User: The target is a DUF6965 domain-containing protein from Spirosoma, possibly just one domain of it, and the design is a 91-residue minibinder.

Target: MQDDDLELINYFENRHLPKPPFRLSASEIINDLPGYIAVQFSHLRSGMSAGSARDKLKRLKERLEEQQNNQLT

Starting design: SPLSAAEEERERELELMAITIILFLAAEEEVLERAIEEARGRTREVAEFMLRVIEEGDGTIDEIAEELMSRGYTAEDLDEAFQIYLRVAAQ

Here is the predicted structure of the unmutated complex.
């Protein structure tokens, strides 16, 4: 599992959480990205179709869910 | 120059839109359909546009942001639409 891929999806999903006063703007998110995630962000934006980007994001979410389900029990 | 500053503001707006578009691309279609039923006006138009993007998958995220901007929508319009999605998803 690529840690930068997991960190990317977690970073974007955490943006939607209502946790005042700690909500980050999209500009702050972009400026705070680690370099390897910034490369992935650029690739998502312009390096593939929206359909391909959606497929990648859904696979990342499935891997995260599988990891959580495989822990314990 | 004023042109350079205006170009920077436009690029920043496109970057903000791209982030929200990425969040929409991870969305569940059925939840987005319910969010559209609750949305009104500009917010509903944006959510409907994003559902079509999800269904068709054509174009890059940057091209989609450019298209929304050309239709007069802003990053704030996208954020507002995604907030409705999040509220419905939490139900």
């Amino acid at each position: 599992m690529q840690d930068d891929d997991l960190e990317l999806i977690n970073y974007f999903e955490n943006r939607h959480l209502p946790k005042p006063p700690f909500r980050l703007s999209a500009s702050e998110i972009i400026n705070d990205l680690p370099g390897y995630i910034a490369v992935q962000f650029s690739h998502l934006r312009s390096g593939m179709s929206a359909g391909s980007a959606r497929d990648k994001l859904k696979r990342l979410k499935e891997r995260l869910e599988e990891q959580q389900n495989n822990q314990l029990t | 120059s004023p042109l350079s500053a205006a170009e920077e503001e436009r690029e920043r707006e496109l970057e903000l839109m791209a982030i929200t578009i990425i969040l929409f691309l991870a969305a569940e279609e059925e939840v987005l359909e319910r969010a559209i039923e609750e949305a009104r006006g500009r917010t509903r138009e944006v959510a409907e546009f994003m559902l079509r993007v999800i269904e068709e998958g054509d174009g890059t995220i940057d091209e989609i942001a450019e298209e929304l901007m050309s239709r007069g929508y802003t990053a704030e319009d996208l954020d507002e639409a995604f907030q409705i999605y999040l509220r419905v998803a939490a139900q």

How does the binder sit?

Model: Its first helix lies across the target. Binder Ile19 and Ile22 share a hydrophobic patch around target Phe12 and Phe41, while binder Leu25 rests against target Ala50 and Arg54. Binder Gly57 and Gly59, in a loop, make backbone hydrogen bonds with target Gly51 and Ala50, and binder Asp62, in helix 4, forms a salt bridge with target Arg45. All structures and outcomes here come from computation, not experiment.

User: Take that design as the template. Is it predicted to bind better with Leu14Lys, Gly57Ser and Asp62Asn?

Model: No, far worse, with no reliable placement on the target. Neutral asparagine cannot keep the salt bridge to target Arg45, lysine brings a like charge near that arginine, and serine may strain the glycine loop. Any of these could contribute.

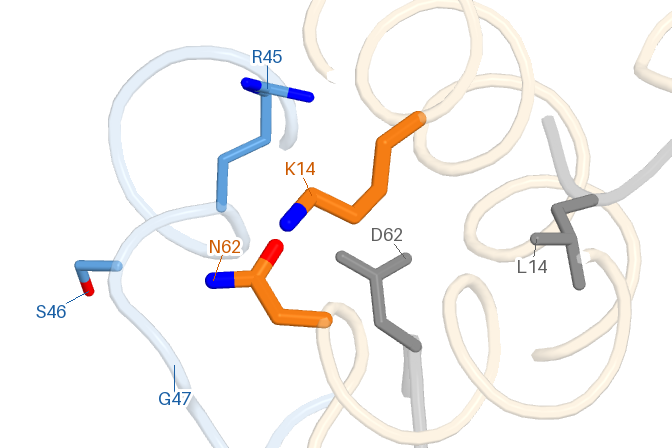
Binder Asp62Asn and Leu14Lys near target Arg45, Ser46 and Gly47, with old side chains gray, new ones orange and target residues blue. In every panel, a dashed line is a polar contact in that particular model; the text counts only contacts that most of the models share.

User: Would Leu14Arg, Ile19Ala and Gly59Lys be a gain or a loss?

Model: A predicted loss, and the pose becomes uncertain. Alanine probably underfills the patch around target Phe12, Ile29 and Phe41, though the other mutations may share the blame.

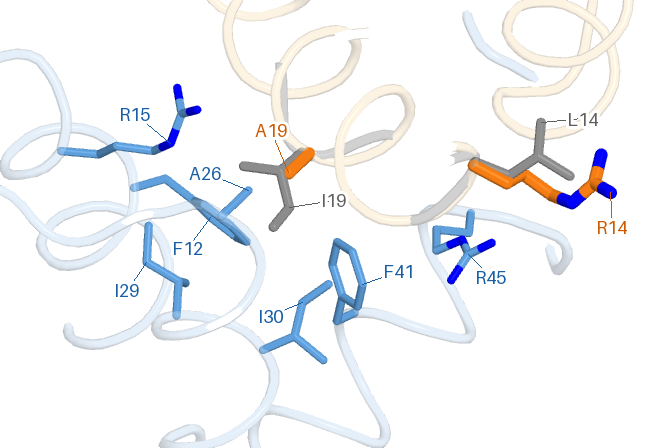
Binder Ile19Ala and Leu14Arg, laid onto the template's pose, near target Phe12, Phe41 and Arg45.

User: Predict the consequence of Leu25Ala and Ile61Met for target engagement.

Model: Probably much weaker engagement, with no settled pose. Alanine lacks leucine's reach toward target Ala50 and Arg54, and methionine may disturb the spot where binder Ile61 holds target Arg45 through packing and a backbone hydrogen bond.

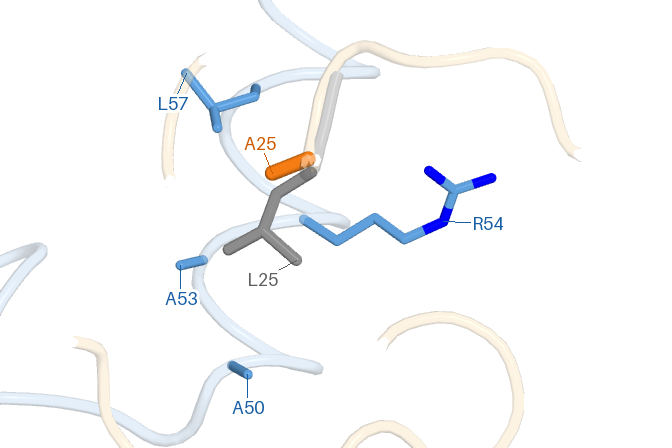
Binder Leu25Ala, laid onto the template's pose, near target Ala50 and Arg54.

User: Is binding expected to improve with Arg12Asn, Leu25Glu and Asp62Thr?

Model: No, it is predicted to be far worse, and no dependable complex emerges. Binder Arg12 only grazes target Ser27, so likelier causes are losing leucine's nonpolar packing and aspartate's salt bridge to target Arg45.

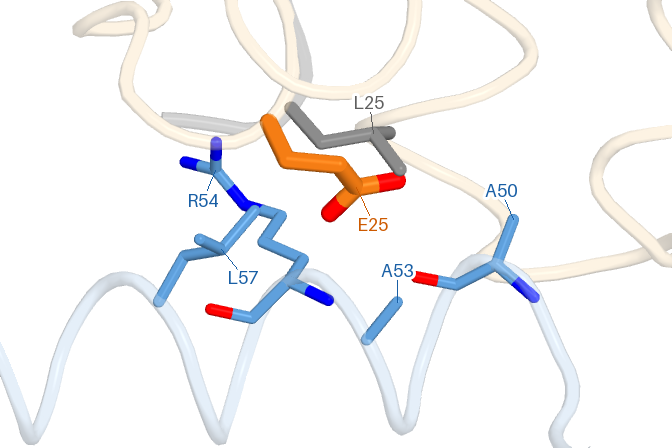
Binder Leu25Glu, laid onto the template's pose, near target Ala50, Arg54 and Leu57.

User: Would Ile19Val, Ala26Ser and Gln83Asn be a gain or a loss?

Model: A predicted gain, and this becomes the template. Valine still meets target Phe12, Ile29 and Phe41, and binder Glu15 now leans on target Arg45. Binder position 26 still only brushes the target and position 83 makes no lasting contact, so the contacts leave the cause unclear.

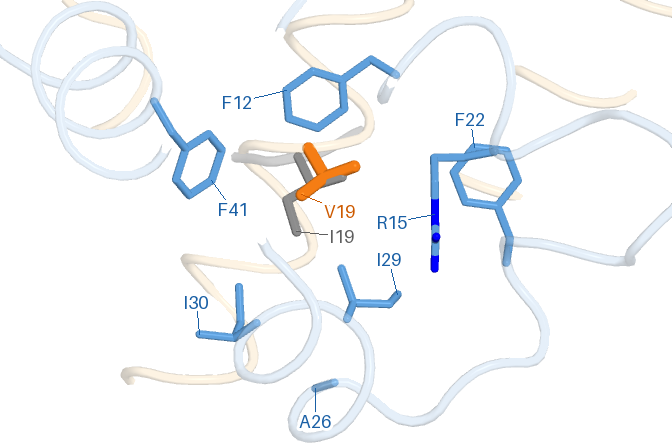
Binder Ile19Val near target Phe12, Ile29 and Phe41.

User: What should Ser26Met and Asp79Glu do to engagement?

Model: Probably strengthen it, and both join the template. Methionine reaches target Ile9 and Leu57, suitably hydrophobic partners. In helix 5, where aspartate makes no stable contact, the longer glutamate meets target Leu24 and hydrogen-bonds to the backbone of target Ala26. Binder Glu80 also gains a salt bridge with target Arg23. Extra reach may help at either site.

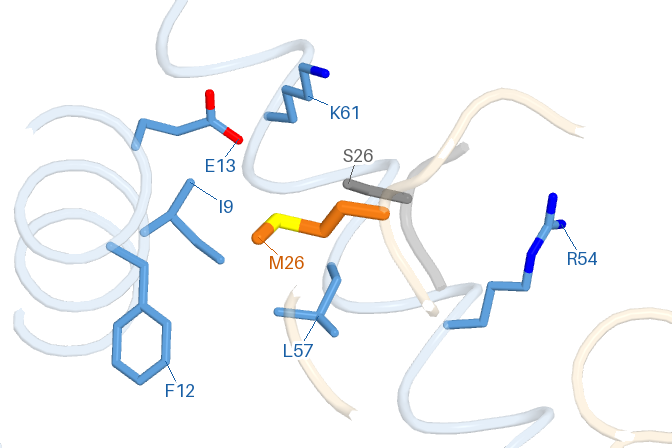
Binder Ser26Met near target Ile9, Leu57 and Lys61.

User: Is the binder predicted to do better with Glu29Ala and Val53Ala?

Model: No, far worse. The original side chains only skim target Arg54 and Ala50, yet the binder shifts and its first helix loses contacts with target Ala26, Asn31 and Phe41. Perhaps these residues support the binder's own fold.

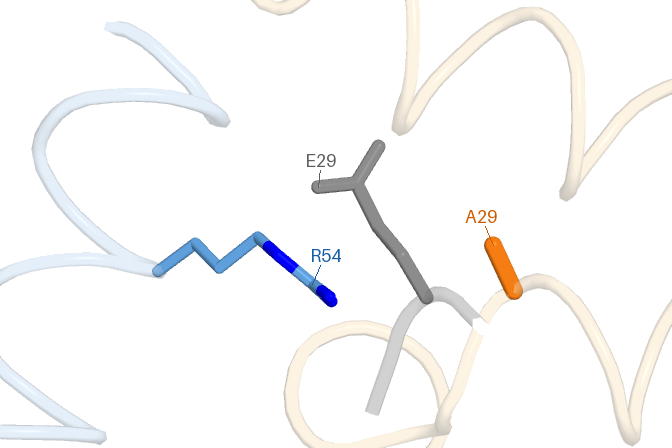
Binder Glu29Ala near target Arg54.

User: Would Leu25Trp and Leu86His be a gain or a loss?

Model: A large predicted loss, without a credible pose. Binder Leu86 has no regular target partner, so suspicion falls on tryptophan, which may be too bulky for leucine's place against target Ala50, Arg54 and Leu57.

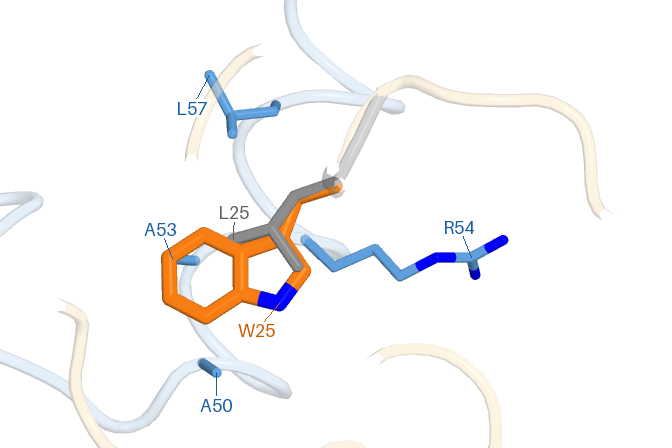
Binder Leu25Trp, laid onto the template's pose, near target Ala50, Arg54 and Leu57.

User: Predict how Thr20Val and Leu23Trp affect engagement.

Model: Probably stronger engagement, so the template takes both. Both positions give up target Leu24. Tryptophan also leaves target Phe12 for His16 and Ala26, plausibly offering them a broad aromatic surface, while valine just grazes that alanine. Binder Leu16, Ala18 and Met26 gain packing on target Ile30, Phe41 and Glu13, respectively. A snugger first helix may outweigh helix 5 losing some packing and its salt bridge.

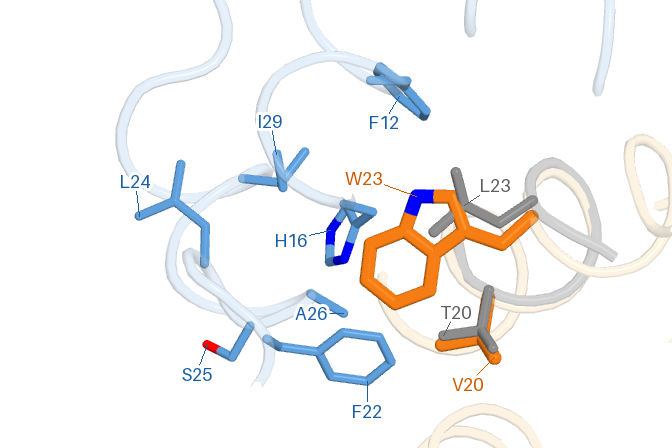
Binder Leu23Trp and Thr20Val near target His16, Leu24 and Ala26.

User: Does predicted binding improve with Met26Val and Asp62His?

Model: No, it is far worse, and the binder finds no clear seat. Short, branched valine probably cannot match methionine's reach to target Glu13, Leu57 and Lys61, and histidine removes the negative charge facing target Arg45.

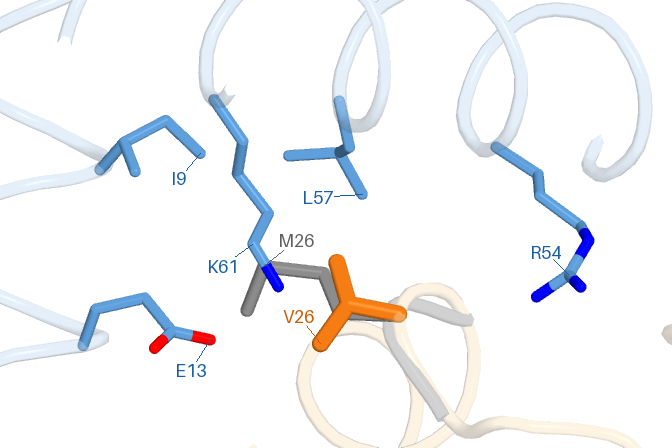
Binder Met26Val, laid onto the template's pose, near target Glu13, Leu57 and Lys61.

User: Would Trp23Glu and Gly57Trp be a gain or a loss?

Model: A large predicted loss. Glutamate forms a salt bridge with target Arg15 and a hydrogen bond to target His16, but binder positions 57 and 27 lose their backbone bonds to target Gly51 and Arg54. Packing on target Ile29 and Leu44 also suffers. The new polar contacts apparently cannot compensate.

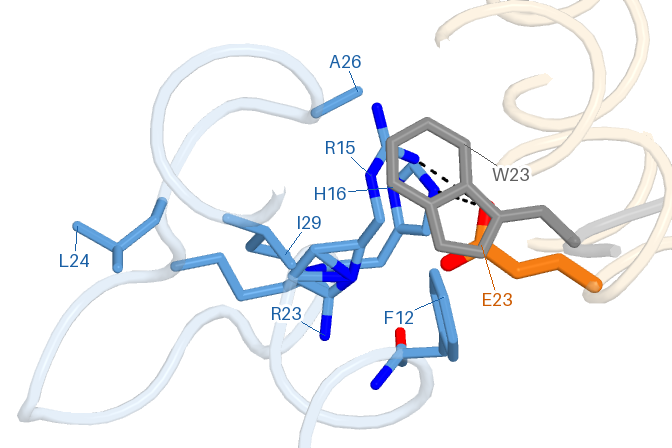
Binder Trp23Glu near target Arg15, His16 and Ala26.

User: What should Arg12Pro, Val19Ser and Gly59Ser mean for engagement?

Model: Probably much weaker engagement, with the pose unresolved. Proline can disrupt a helix and cannot make arginine's hydrogen bonds to target Ser27 and Asn31. One serine puts a polar group in the hydrophobic patch, and the other may distort the loop.

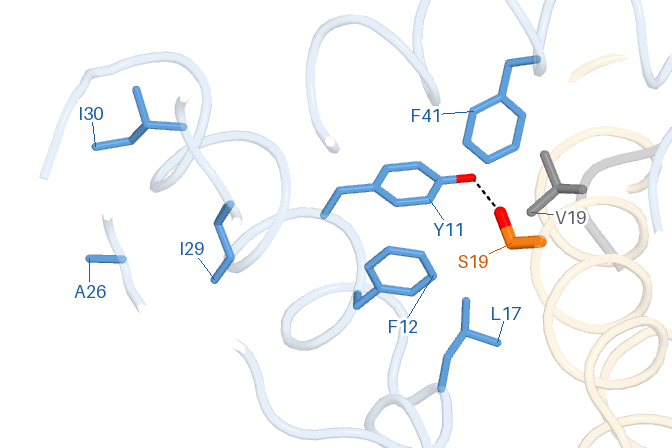
Binder Val19Ser near target Phe12, Ile29 and Phe41.

User: Is binding expected to be better with Glu8Leu, Leu16Glu and Glu28Asp?

Model: No, the prediction is about the same, so this step leaves the template unchanged. Binder Glu16 keeps leucine's packing on target Ala26 and Ser27 and trades target Ile30 for a hydrogen bond to that serine, suggesting this site tolerates polarity. The other positions have no persistent target contact before or after.

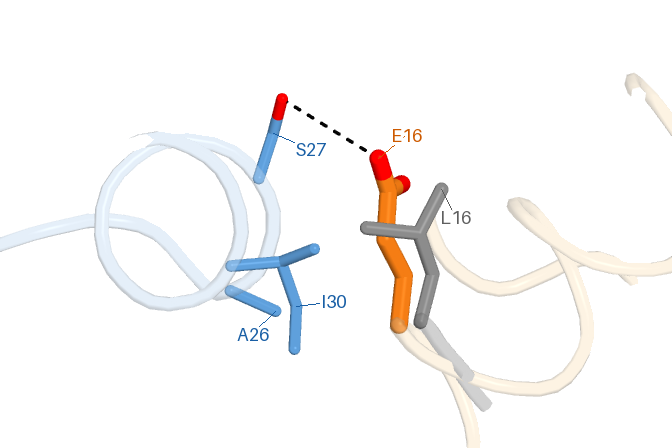
Binder Leu16Glu near target Ala26, Ser27 and Ile30.

User: Would Trp23Glu and Phe82Tyr be a gain or a loss?

Model: A predicted loss. Glutamate again pairs with target Arg15, but tryptophan's packing on target His16 and Ala26 disappears, and binder Ala18 and Met26 lose contacts too. Binder position 82 stays off the interface, which points to tryptophan's removal without proving it responsible.

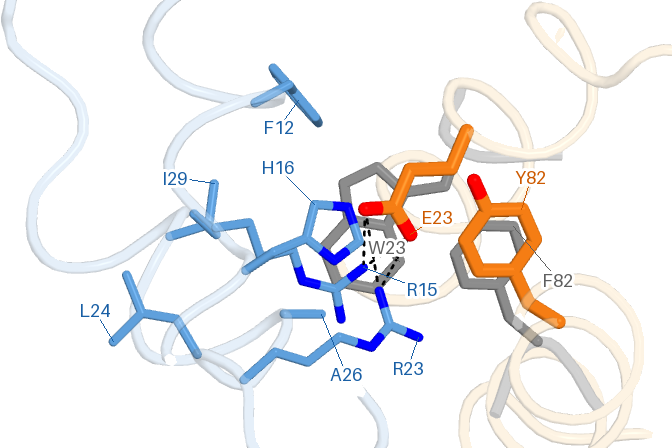
Binder Trp23Glu and Phe82Tyr, with target Arg15, His16 and Ala26.

User: Predict the consequence of Glu79Ile and Leu86Lys.

Model: Probably much weaker engagement. Isoleucine's side chain cannot hydrogen-bond to the backbone of target Ala26 and merely brushes target Pro18. Lysine picks up target Leu17, but binder Arg12 loses its bonds to target Ser27 and Asn31. The missing polar anchors may explain the decline.

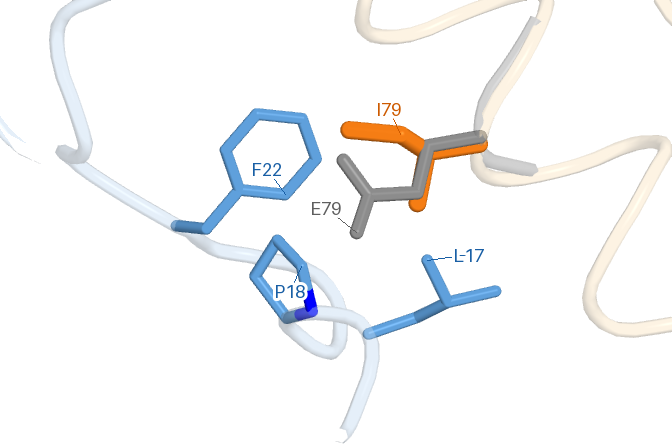
Binder Glu79Ile, with the template laid onto the new pose, near target Leu17, Pro18 and Phe22.

User: Is the binder predicted to bind better with Glu15Tyr and Asn83Trp?

Model: No, far worse. Glutamate lies against target Ile30 and Phe41, whereas tyrosine meets target Leu33 in a shifted pose that breaks binder Arg12's hydrogen bonds. Binder position 83 still lacks a steady partner, so tyrosine's bulky ring is the likelier cause.

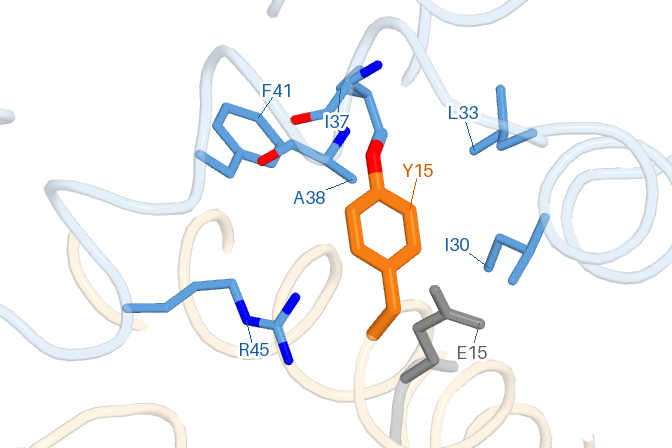
Binder Glu15Tyr near target Ile30, Leu33 and Phe41.

User: Would Ala18Arg and Val19Tyr be a gain or a loss?

Model: A large predicted loss, with no trustworthy pose. Both original side chains are compact and tuck against target Phe41, so larger ones probably crowd it. The new arginine may also repel target Arg45.

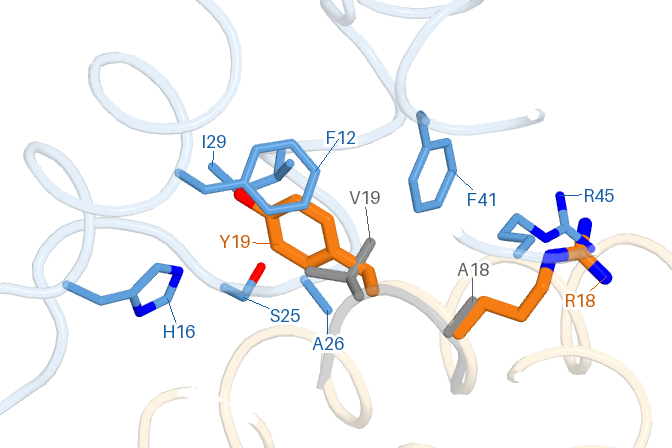
Binder Val19Tyr and Ala18Arg, laid onto the template's pose, near target Phe12, Phe41 and Arg45.

User: How should engagement respond to Leu14Gln and Leu25Val?

Model: It probably weakens greatly, and no convincing pose appears. Binder Leu14 hardly reaches target Arg45, making position 25 the stronger suspect. Valine is hydrophobic, but may be too short for target Ala50 and Arg54, and it suits helices less well than leucine.

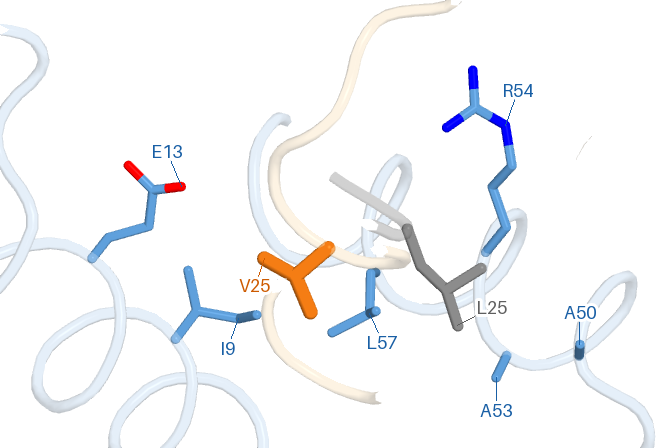
Binder Leu25Val, laid onto the template's pose, near target Ala50, Arg54 and Leu57.

User: Does modelled binding improve with Ile54Phe, Glu79Gln and Leu86Val?

Model: No, it comes out worse. Phenylalanine keeps isoleucine's packing on target Arg54 and adds a backbone hydrogen bond, but glutamine lets go of target Ser25 and Ala26, and valine makes no lasting contact. The pose shifts and binder Arg12 loses its hydrogen bonds, which may outweigh the added bond.

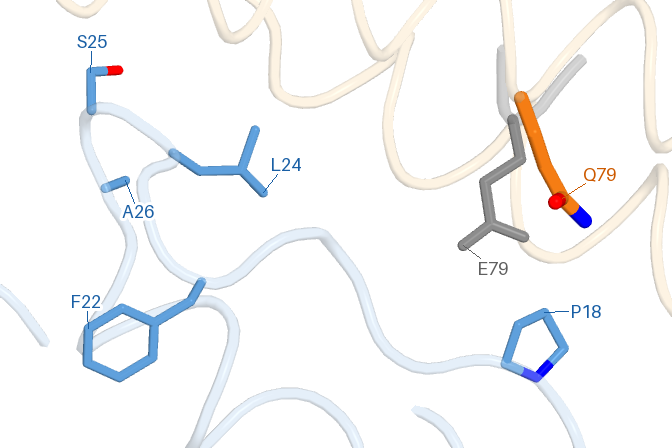
Binder Glu79Gln, with target Leu24, Ser25 and Ala26.

User: Which design is best overall?

Model: The template carrying Ile19Val, Thr20Val, Leu23Trp, Ala26Met (by way of serine), Asp79Glu and Gln83Asn. It is predicted to bind far better than the start, with a confidently modelled interface.

Final design: SPLSAAEEERERELELMAVVIIWFLMAEEEVLERAIEEARGRTREVAEFMLRVIEEGDGTIDEIAEELMSRGYTAEDLEEAFNIYLRVAAQ

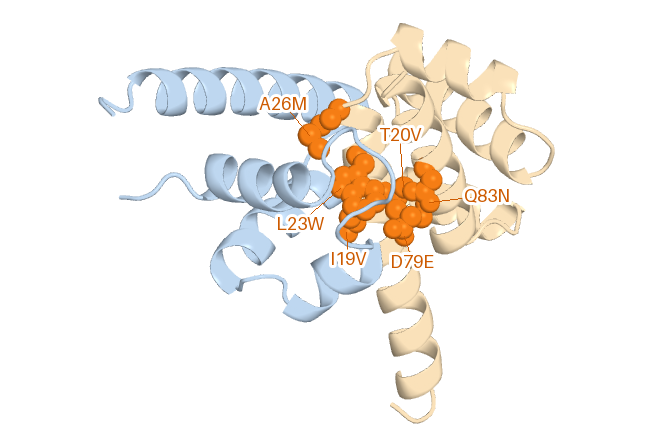
The whole final complex, with the target pale blue, the binder pale orange and side chains that differ from the start as orange spheres.

User: What does this target want from a binder?

Model: The predictions favor a closely fitted hydrophobic helix over target Phe12, Phe41 and Leu57. On the binder, that means small Ala18, compact Val19, aliphatic Ile22, aromatic Trp23, leucine at 25 and long, flexible Met26. Around this core they favor polar anchors: binder Arg12 bonding to target Ser27 and Asn31, binder Asp62 pairing with target Arg45, and binder Glu79 reaching the backbone of target Ala26. Binder Gly57 and Gly59 bring the two backbones together, while binder position 16 appears more tolerant.

They disfavor resizing or charging binder Leu25, putting bulky residues at binder positions 15, 18 or 19, making 19 tiny or polar, trading Trp23 for glutamate, and replacing the anchors or loop glycines. Even trimming peripheral binder residues such as Glu29 and Val53 can unseat the modelled complex. Because every step combines mutations, each single-position preference remains an inference.